Interviewer: The target is a DUF5675 domain-containing protein from an uncultured Caudovirales phage.

Target sequence: MMIEMIRDMSLSYCTLGRIIINGKTFFTIERPWIPDAQAIGGRKGVSCIPLGEYRLDRHNGEAFQKVWALVNPSLGVYHLPQDVPTLQKPFARTACLIHPANFAHELRGCIAPGKNRAQDGAKQWMVSRSRDAVNEIRTLIGSALDVRITITDFQQRKTNELRIP

Starting nanobody, numbered sequentially: DVQLQASGGGSVQAGGSLRLSCVASQNIDDFLFMGWYRQVPGSQRERVALIHGGLPLYAGSVEGRFTISRDNAKNSIYLQMNNLKPEDSAVYYCRAKGDDGYWGQGTQVTVSS

Folding the sequences together gives this model.
């Protein structure tokens, strides 16, 4: 199973996007991309994860159960701390999950899906009905064993589709 | 070595309120999450509330009645417990998790009917 995620807006405080799975679309919110010269996966705790292809591992942790972790060790993103090679531990990203949340400031590198995209009373971008979105994604993934997700951005897609009328 | 100091327990009648505090010996931004567990004698510790990054998470039995918060300047988290019930009586433990996990000493909460 191949899932597509497209980031379509980058702001100083968040990244907005969408997940497309079996023709169904869910809006997403993440932290902004914050690079770190020592960490290919971005600045720990404050950045979203890099563009690229990831394996989805099922995750049942202390904080979140029945969700998924994105994994690509070549991008510095691992499932659990014990999966990280010793020399990479200061820089690696771990437990980068798809889980319920509404705002970027509630995340440390995870992806929050929602049924809707909205702004709150302070004009901050958010997703809503995030628990519903996670539940529907769970149904669509079902018992599939080899699930992958690609993260691309709208700028990259527009560049690749350049045509002059 | 991380130290977690919990306080604010006590006795209260049903419908009352208590506020628990937990002070960490280091910057709480270093943890993936912090929160509260509780334990009744003869049972395992159960999750009550966590704050993961900036996201509060609650057990179903306390949602709407309890509020977890943090104050980074004081290296502290808090649990505001409202509309307390006798079944909320337990020893409450502060929890912090980064690469390793840490527990505070418990603080007793007793709710009488």
């Amino acid at each position: 199973m191949m899932i597509e995620m497209i980031r379509d807006m980058s702001l100083s405080y968040c990244t907005l996007g969408r997940i497309i799975i079996n023709g169904k679309t869910f809006f997403t919110i993440e932290r902004p991309w914050i690079p770190d010269a020592q960490a290919i996966g971005g600045r720990k705790g404050v950045s979203c994860i890099p563009l690229g292809e990831y394996r989805l591992d099922r995750h049942n942790g202390e904080a979140f159960q029945k969700v998924w972790a994105l994994v690509n060790p070549s991008l510095g993103v691992y499932h659990l701390p014990q999966d990280v090679p010793t020399l990479q531990k200061p820089f690696a990203r771990t437990a980068c999950l798809i889980h319920p949340a509404n705002f970027a400031h509630e995340l440390r590198g995870c992806i929050a899906p929602g049924k809707n995209r909205a702004q709150d009373g302070a004009k901050q971008w958010m997703v809503s009905r995030s628990r519903d979105a996670v539940n529907e994604i769970r149904t669509l993934i079902g018992s599939a064993l080899d699930v992958r997700i690609t993260i691309t951005d709208f700028q990259q897609r527009k560049t690749n589709e350049l045509r002059i009328p | 070595d991380v130290q977690l100091q919990a306080s604010g327990g006590g006795s209260v009648q049903a419908g009352g309120s208590l506020r628990l505090s937990c002070v960490a010996s280091q910057n709480i931004d270093d943890f993936l999450f912090m929160g509260w567990y509780r334990q009744v004698p003869g049972s395992q510790r159960e999750r009550v509330a966590l704050i993961h990054g900036g996201l509060p998470l609650y057990a179903g039995s306390v949602e709407g009645r309890f509020t977890i918060s943090r104050d980074n300047a004081k290296n502290s988290i808090y649990l505001q417990m409202n509309n307390l019930k006798p079944e909320d009586s337990a020893v409450y433990y502060c929890r912090a998790k980064g690469d390793d996990g840490y527990w505070g000493q418990g603080t007793q909460v007793t709710v009488s009917s």

Designer: All structures and binding outcomes here are computed predictions, not measurements.

Interviewer: The first design combines L55Y and L57I in CDR2 with D99E in CDR3. What happens?

Designer: The modelled interface improves, and this becomes the parent sequence. Binder Y55 keeps leucine's contacts with target F64, A101 and E106, adds target H99 and P100, and forms a backbone-to-backbone hydrogen bond with E106. Binder I57 rests against target A63 and F64, as leucine did. Where aspartate had no steady partner, binder E99 meets target P81 and forms a salt bridge with target K89.

Nearby, binder L32 gains contact with target P81 and binder L50 with target E62, while binder R47 loses a hydrogen bond to target A63. The broader ring and longer acid plausibly help, but no single replacement can take the credit.

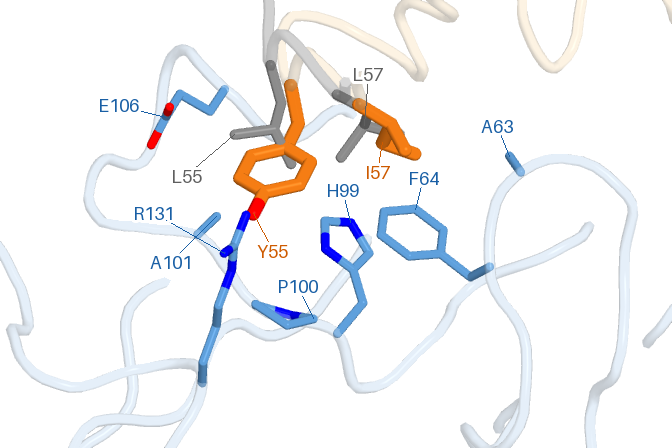
L55Y and L57I near target A63, F64, H99, P100 and E106, with old side chains gray, new ones orange and target residues blue. In every panel, a dashed line is a polar contact in that particular model; only those that persist from model to model count as bonds in the text.

Interviewer: What about L50W in CDR2?

Designer: Predicted affinity falls sharply. Leucine lies against target E62 and A63, whereas the tryptophan design has no reliable placement. The large ring may not fit there.

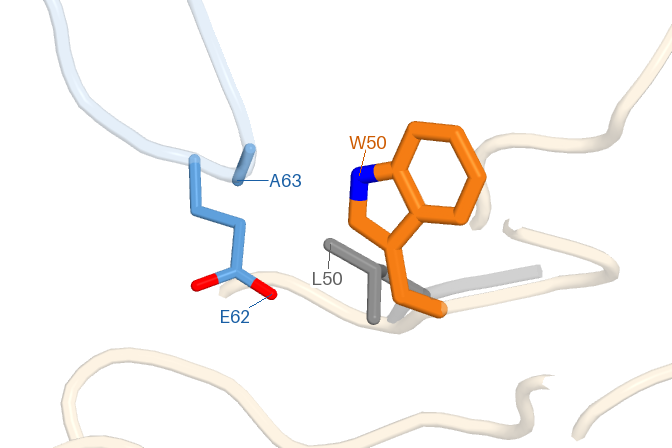
L50W beside target E62 and A63.

Interviewer: And G54R, further along that loop?

Designer: It is predicted to be very damaging. The glycine's backbone hydrogen-bonds to that of target E106, and with arginine the complex becomes uncertain. Glycine allows backbone angles that other residues resist, which this bond may require.

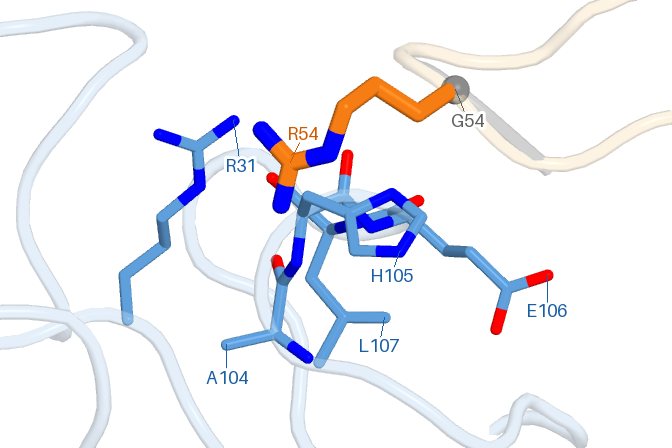
G54R laid onto the parent's pose near target H105, E106 and L107.

Interviewer: How does the neighbouring G53A fare?

Designer: The modelled interaction gets much weaker. Glycine only grazes target E106 and R108, while alanine settles against target L107 and R108, and binder E63 gains a salt bridge with target R131. These gains don't explain the decline, though the added methyl group might strain the loop.

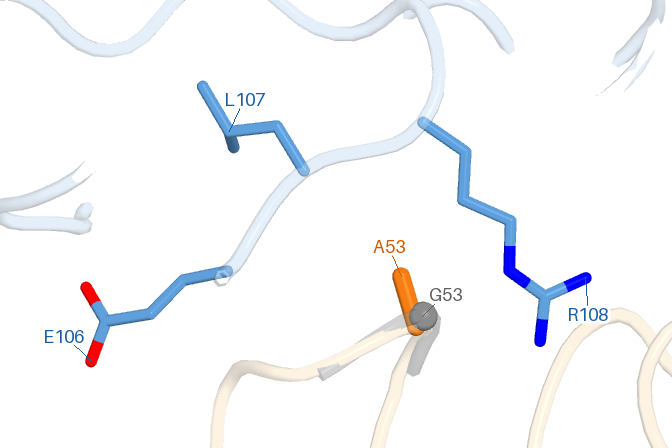
G53A beside target E106, L107 and R108.

Interviewer: What does Y55S do in CDR2?

Designer: The predicted effect is strongly negative. Tyrosine spans target F64, H99, P100, A101 and E106; the serine design finds no convincing position. Serine offers a hydroxyl but no ring, which suggests that covering this largely nonpolar patch matters.

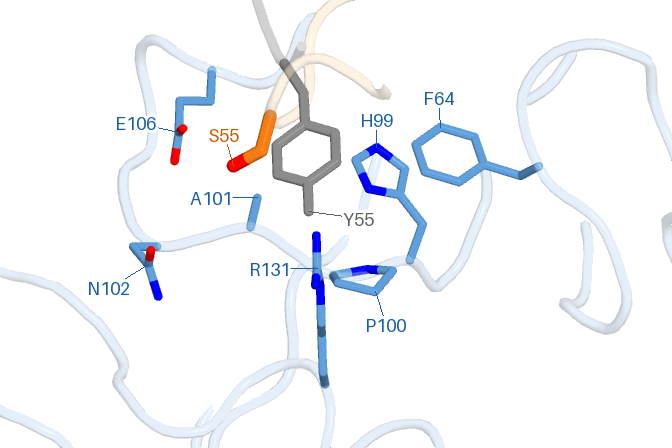
Y55S laid onto the parent's pose near target F64, H99, P100, A101 and E106.

Interviewer: Suppose D29S and L32Y in CDR1 come with L50V.

Designer: The modelled interface deteriorates badly, leaving no dependable arrangement. In the parent sequence, binder D29 forms a salt bridge with target R108, binder L32 touches target P81, and binder L50 meets target E62 and A63. Serine removes the charge, tyrosine adds bulk and valine shortens the reach, so any could contribute.

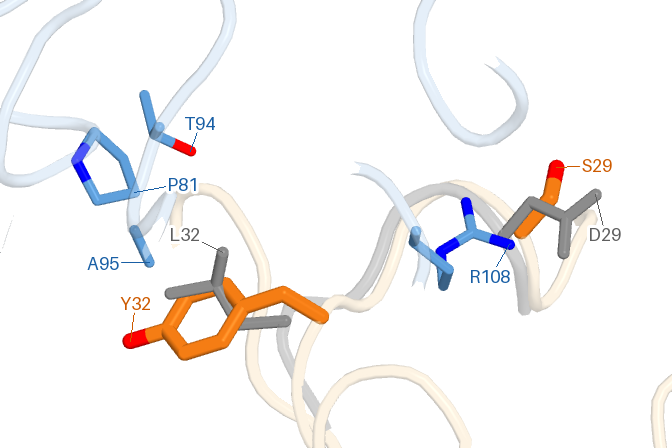
L32Y and D29S laid onto the parent's pose near target P81, A95 and R108.

Interviewer: How about L50R, G53E and Y55L, all in CDR2?

Designer: Predicted affinity drops steeply, and the binding geometry is unresolved. Charges replace the leucine beside target A63 and the glycine near target E106, while the ring over target H99 and P100 goes. The starting design manages with L55, so I suspect the charged replacements more, without being able to separate them.

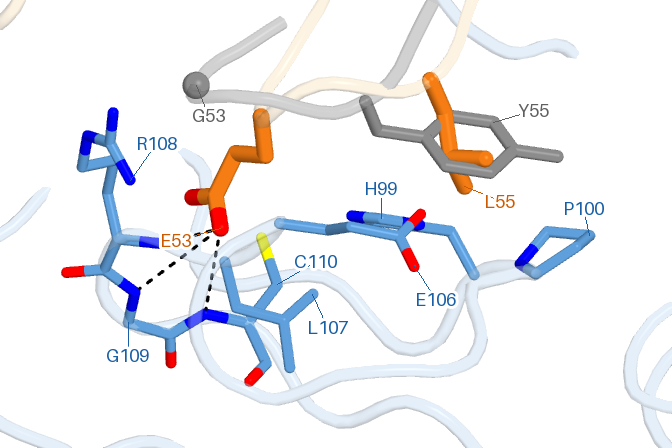
Y55L and G53E near target H99, P100, E106 and R108.

Interviewer: What follows from F33H in CDR1 with Y55W and I57M?

Designer: The modelled interaction weakens greatly, with no trustworthy complex. Binder F33 normally lies on target E62 and A63, and histidine is smaller and more polar. Tryptophan enlarges the ring beside target P100, and methionine puts a flexible chain by target F64. Shape may matter as well as hydrophobicity, but the effects are entangled.

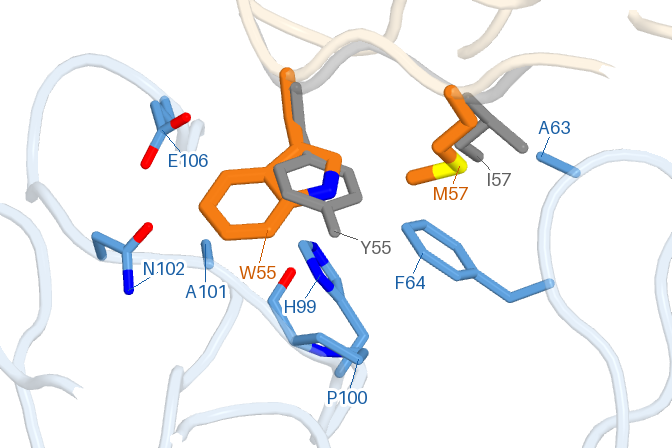
Y55W and I57M laid onto the parent's pose near target A63, F64, H99 and P100.

Interviewer: And D29Y with Y55N and I57V?

Designer: Together they are predicted to be highly damaging, and the nanobody has no clear seat. Tyrosine cannot reproduce the salt bridge to target R108, while asparagine and valine offer less surface to the patch around target F64. Both losses plausibly count.

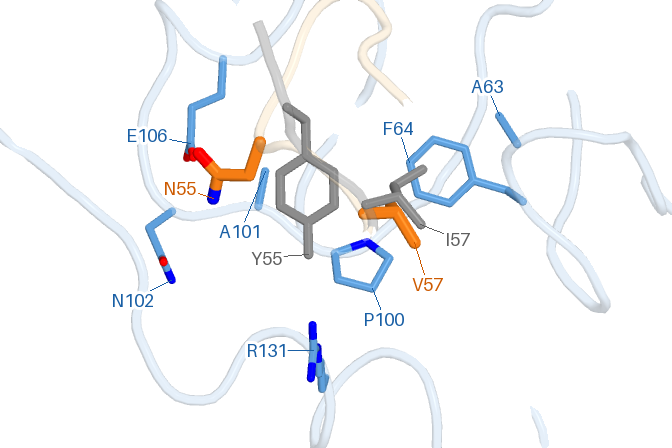
Y55N and I57V laid onto the parent's pose near target A63, F64, P100 and E106.

Interviewer: Where do L32M, G54A and I57E lead?

Designer: To a large fall in predicted affinity. The placement is too uncertain to tell whether methionine keeps leucine's contact with target P81. Alanine may constrain the backbone that bonds to target E106, and glutamate brings charge to nonpolar target A63 and F64. Neither is tested alone.

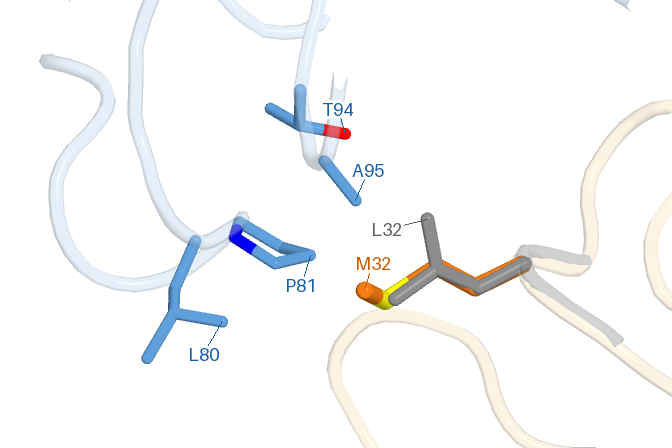
L32M laid onto the parent's pose near target L80, P81, T94 and A95.

Interviewer: What about G54T, Y55R and I57F?

Designer: Their predicted effect is heavily negative, with no settled binding mode. Binder positions 54 and 55 both supply backbone bonds to target E106, which branched threonine could disturb. Arginine also replaces the ring against target P100, and phenylalanine may crowd target F64. The cause could be shared.

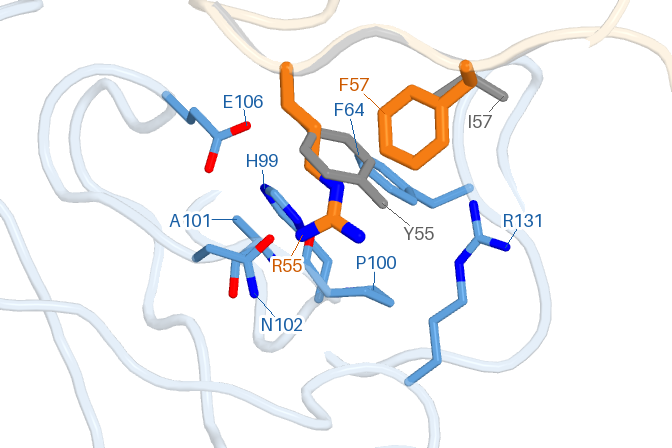
Y55R and I57F laid onto the parent's pose near target F64, H99, P100 and E106.

Interviewer: How does a design with D29L, L32P and I57Y behave?

Designer: Its modelled interface is far poorer, and its orientation is unclear. Leucine removes the charge paired with target R108, proline restricts the CDR1 backbone near target P81, and tyrosine needs more room than isoleucine beside target A63 and F64. I can't single one out.

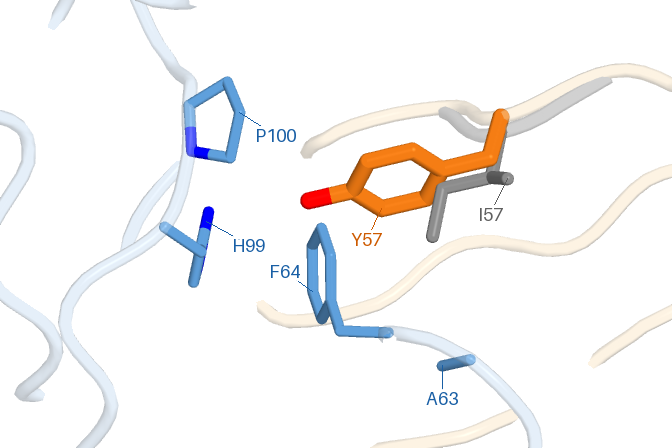
I57Y laid onto the parent's pose near target A63, F64, H99 and P100.

Interviewer: And P56L alone, in CDR2?

Designer: The modelled interaction becomes far weaker, with no credible docking. Proline merely brushes target E106, so direct contact explains little. Its rigid ring may instead hold binder Y55 and I57 in position.

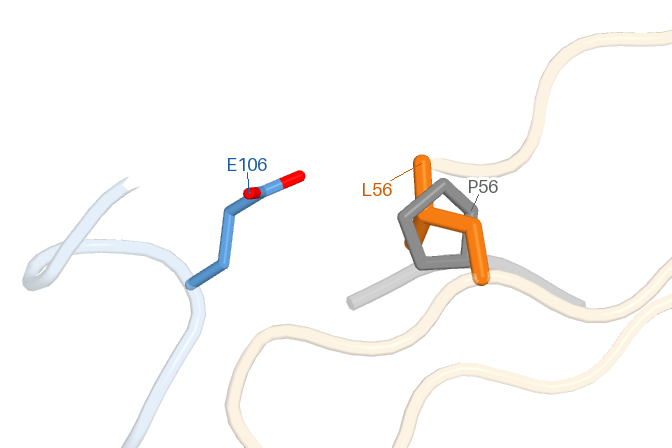
P56L laid onto the parent's pose beside target E106.

Interviewer: What if Y55L and E99D restore starting residues, alongside I57K?

Designer: Predicted affinity falls a long way, and no firm placement emerges. The reversions remove the ring over target P100 and shorten the acid that reaches target K89. Since the starting design accommodates both residues, lysine against nonpolar target A63 and F64 is a reasonable further suspect.

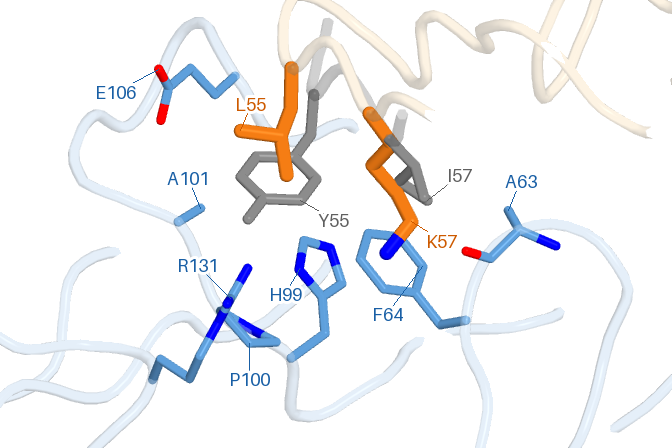
Y55L and I57K near target A63, F64, H99, P100 and E106.

Interviewer: What does L50K give?

Designer: A strongly negative predicted effect. Lysine might seem a partner for target E62, but the complex is poorly defined. Leucine also covers target A63, and binder R95 already pairs with E62. Taken with the tryptophan result, this suggests a preference for a medium-sized nonpolar side chain.

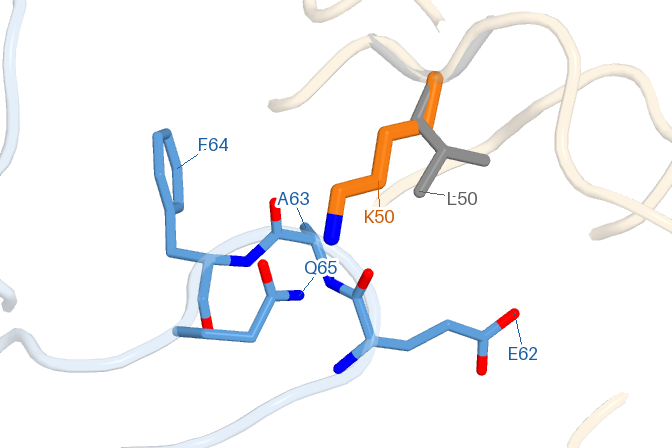
L50K laid onto the parent's pose near target E62, A63, F64 and Q65.

Interviewer: How about H52N and Y55V in CDR2 with G98E in CDR3?

Designer: The modelled interface deteriorates severely, and the fit cannot be pinned down. Binder H52 and Y55 both contact target F64, and their replacements lack rings. Glutamate adds bulk and charge where glycine skims target P81. Lost packing is a plausible cause, though not an isolated one.

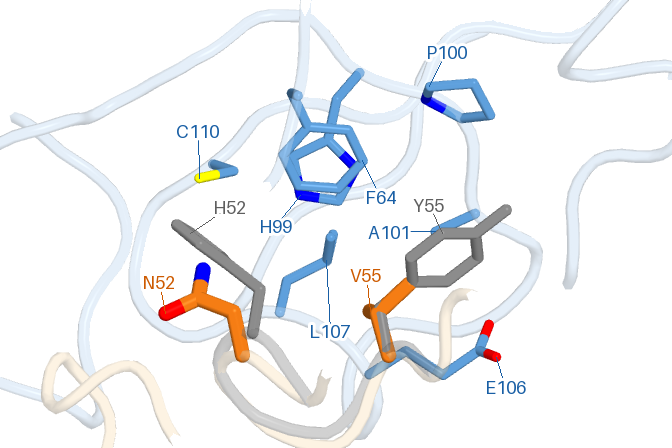
H52N and Y55V laid onto the parent's pose near target F64, H99, P100 and E106.

Interviewer: What happens with L32E in CDR1?

Designer: The modelled interaction gets stronger, and this becomes the parent sequence. Glutamate gives up leucine's contact with target P81 and only lightly touches target H59 and A95, while binder L50 loses contact with target E62. The contacts don't explain the gain. Perhaps a charged side chain suits a partly exposed position.

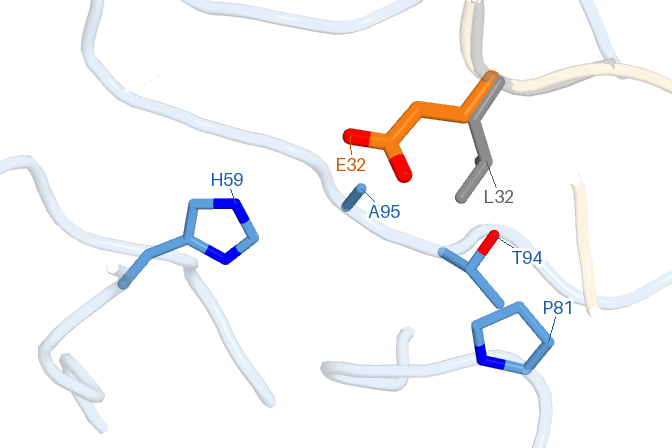
L32E near target H59, P81, T94 and A95.

Interviewer: And E99F in CDR3?

Designer: It is predicted to be very damaging. Phenylalanine keeps the contact with target P81 and adds target Q82, but loses glutamate's salt bridge to target K89. Charge pairing seems worth more here than extra packing.

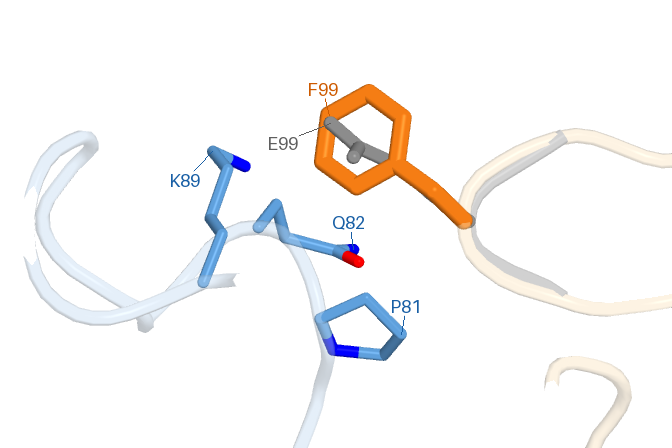
E99F beside target P81, Q82 and K89.

Interviewer: Which design comes out best overall?

Designer: The one carrying L32E, L55Y, L57I and D99E. Its modelled interaction is far stronger than the starting design's, although confidence in the interface is only moderate.

Final sequence: DVQLQASGGGSVQAGGSLRLSCVASQNIDDFEFMGWYRQVPGSQRERVALIHGGYPIYAGSVEGRFTISRDNAKNSIYLQMNNLKPEDSAVYYCRAKGEDGYWGQGTQVTVSS

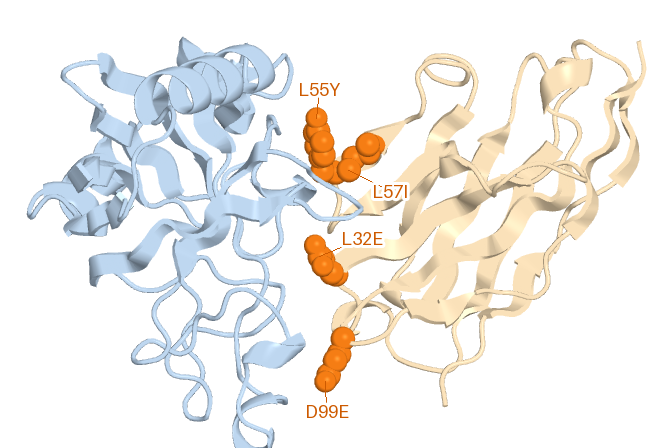
The whole final complex, with the target pale blue, the binder pale orange and side chains that differ from the start as orange spheres.

Interviewer: What does this target want from a binder?

Designer: The predictions favor a closely fitted CDR2 over the target's loops around A63, F64 and P100. On the binder, that means tyrosine at 55, medium-sized aliphatic residues at 50 and 57, and the rings of F33 and H52. Binder G53, G54 and P56 appear to shape the loop for its backbone bonds to target E106.

Around that core, they favor complementary polar groups: binder D29 with target R108, binder E99 with target K89, and binder R95 with target E62, which also takes hydrogen bonds from framework Y37 and R47. Glutamate is preferred to leucine at binder 32, for unclear reasons. Evidence for binder 29, 33, 52 and 57 comes only from contacts and combined replacements, and for 37, 47 and 95 from contacts alone.

The predictions argue against adding side chains at the two CDR2 glycines, losing the proline, putting serine at 55, placing great bulk or positive charge at 50, or trading the acid at 99 for a hydrophobic ring.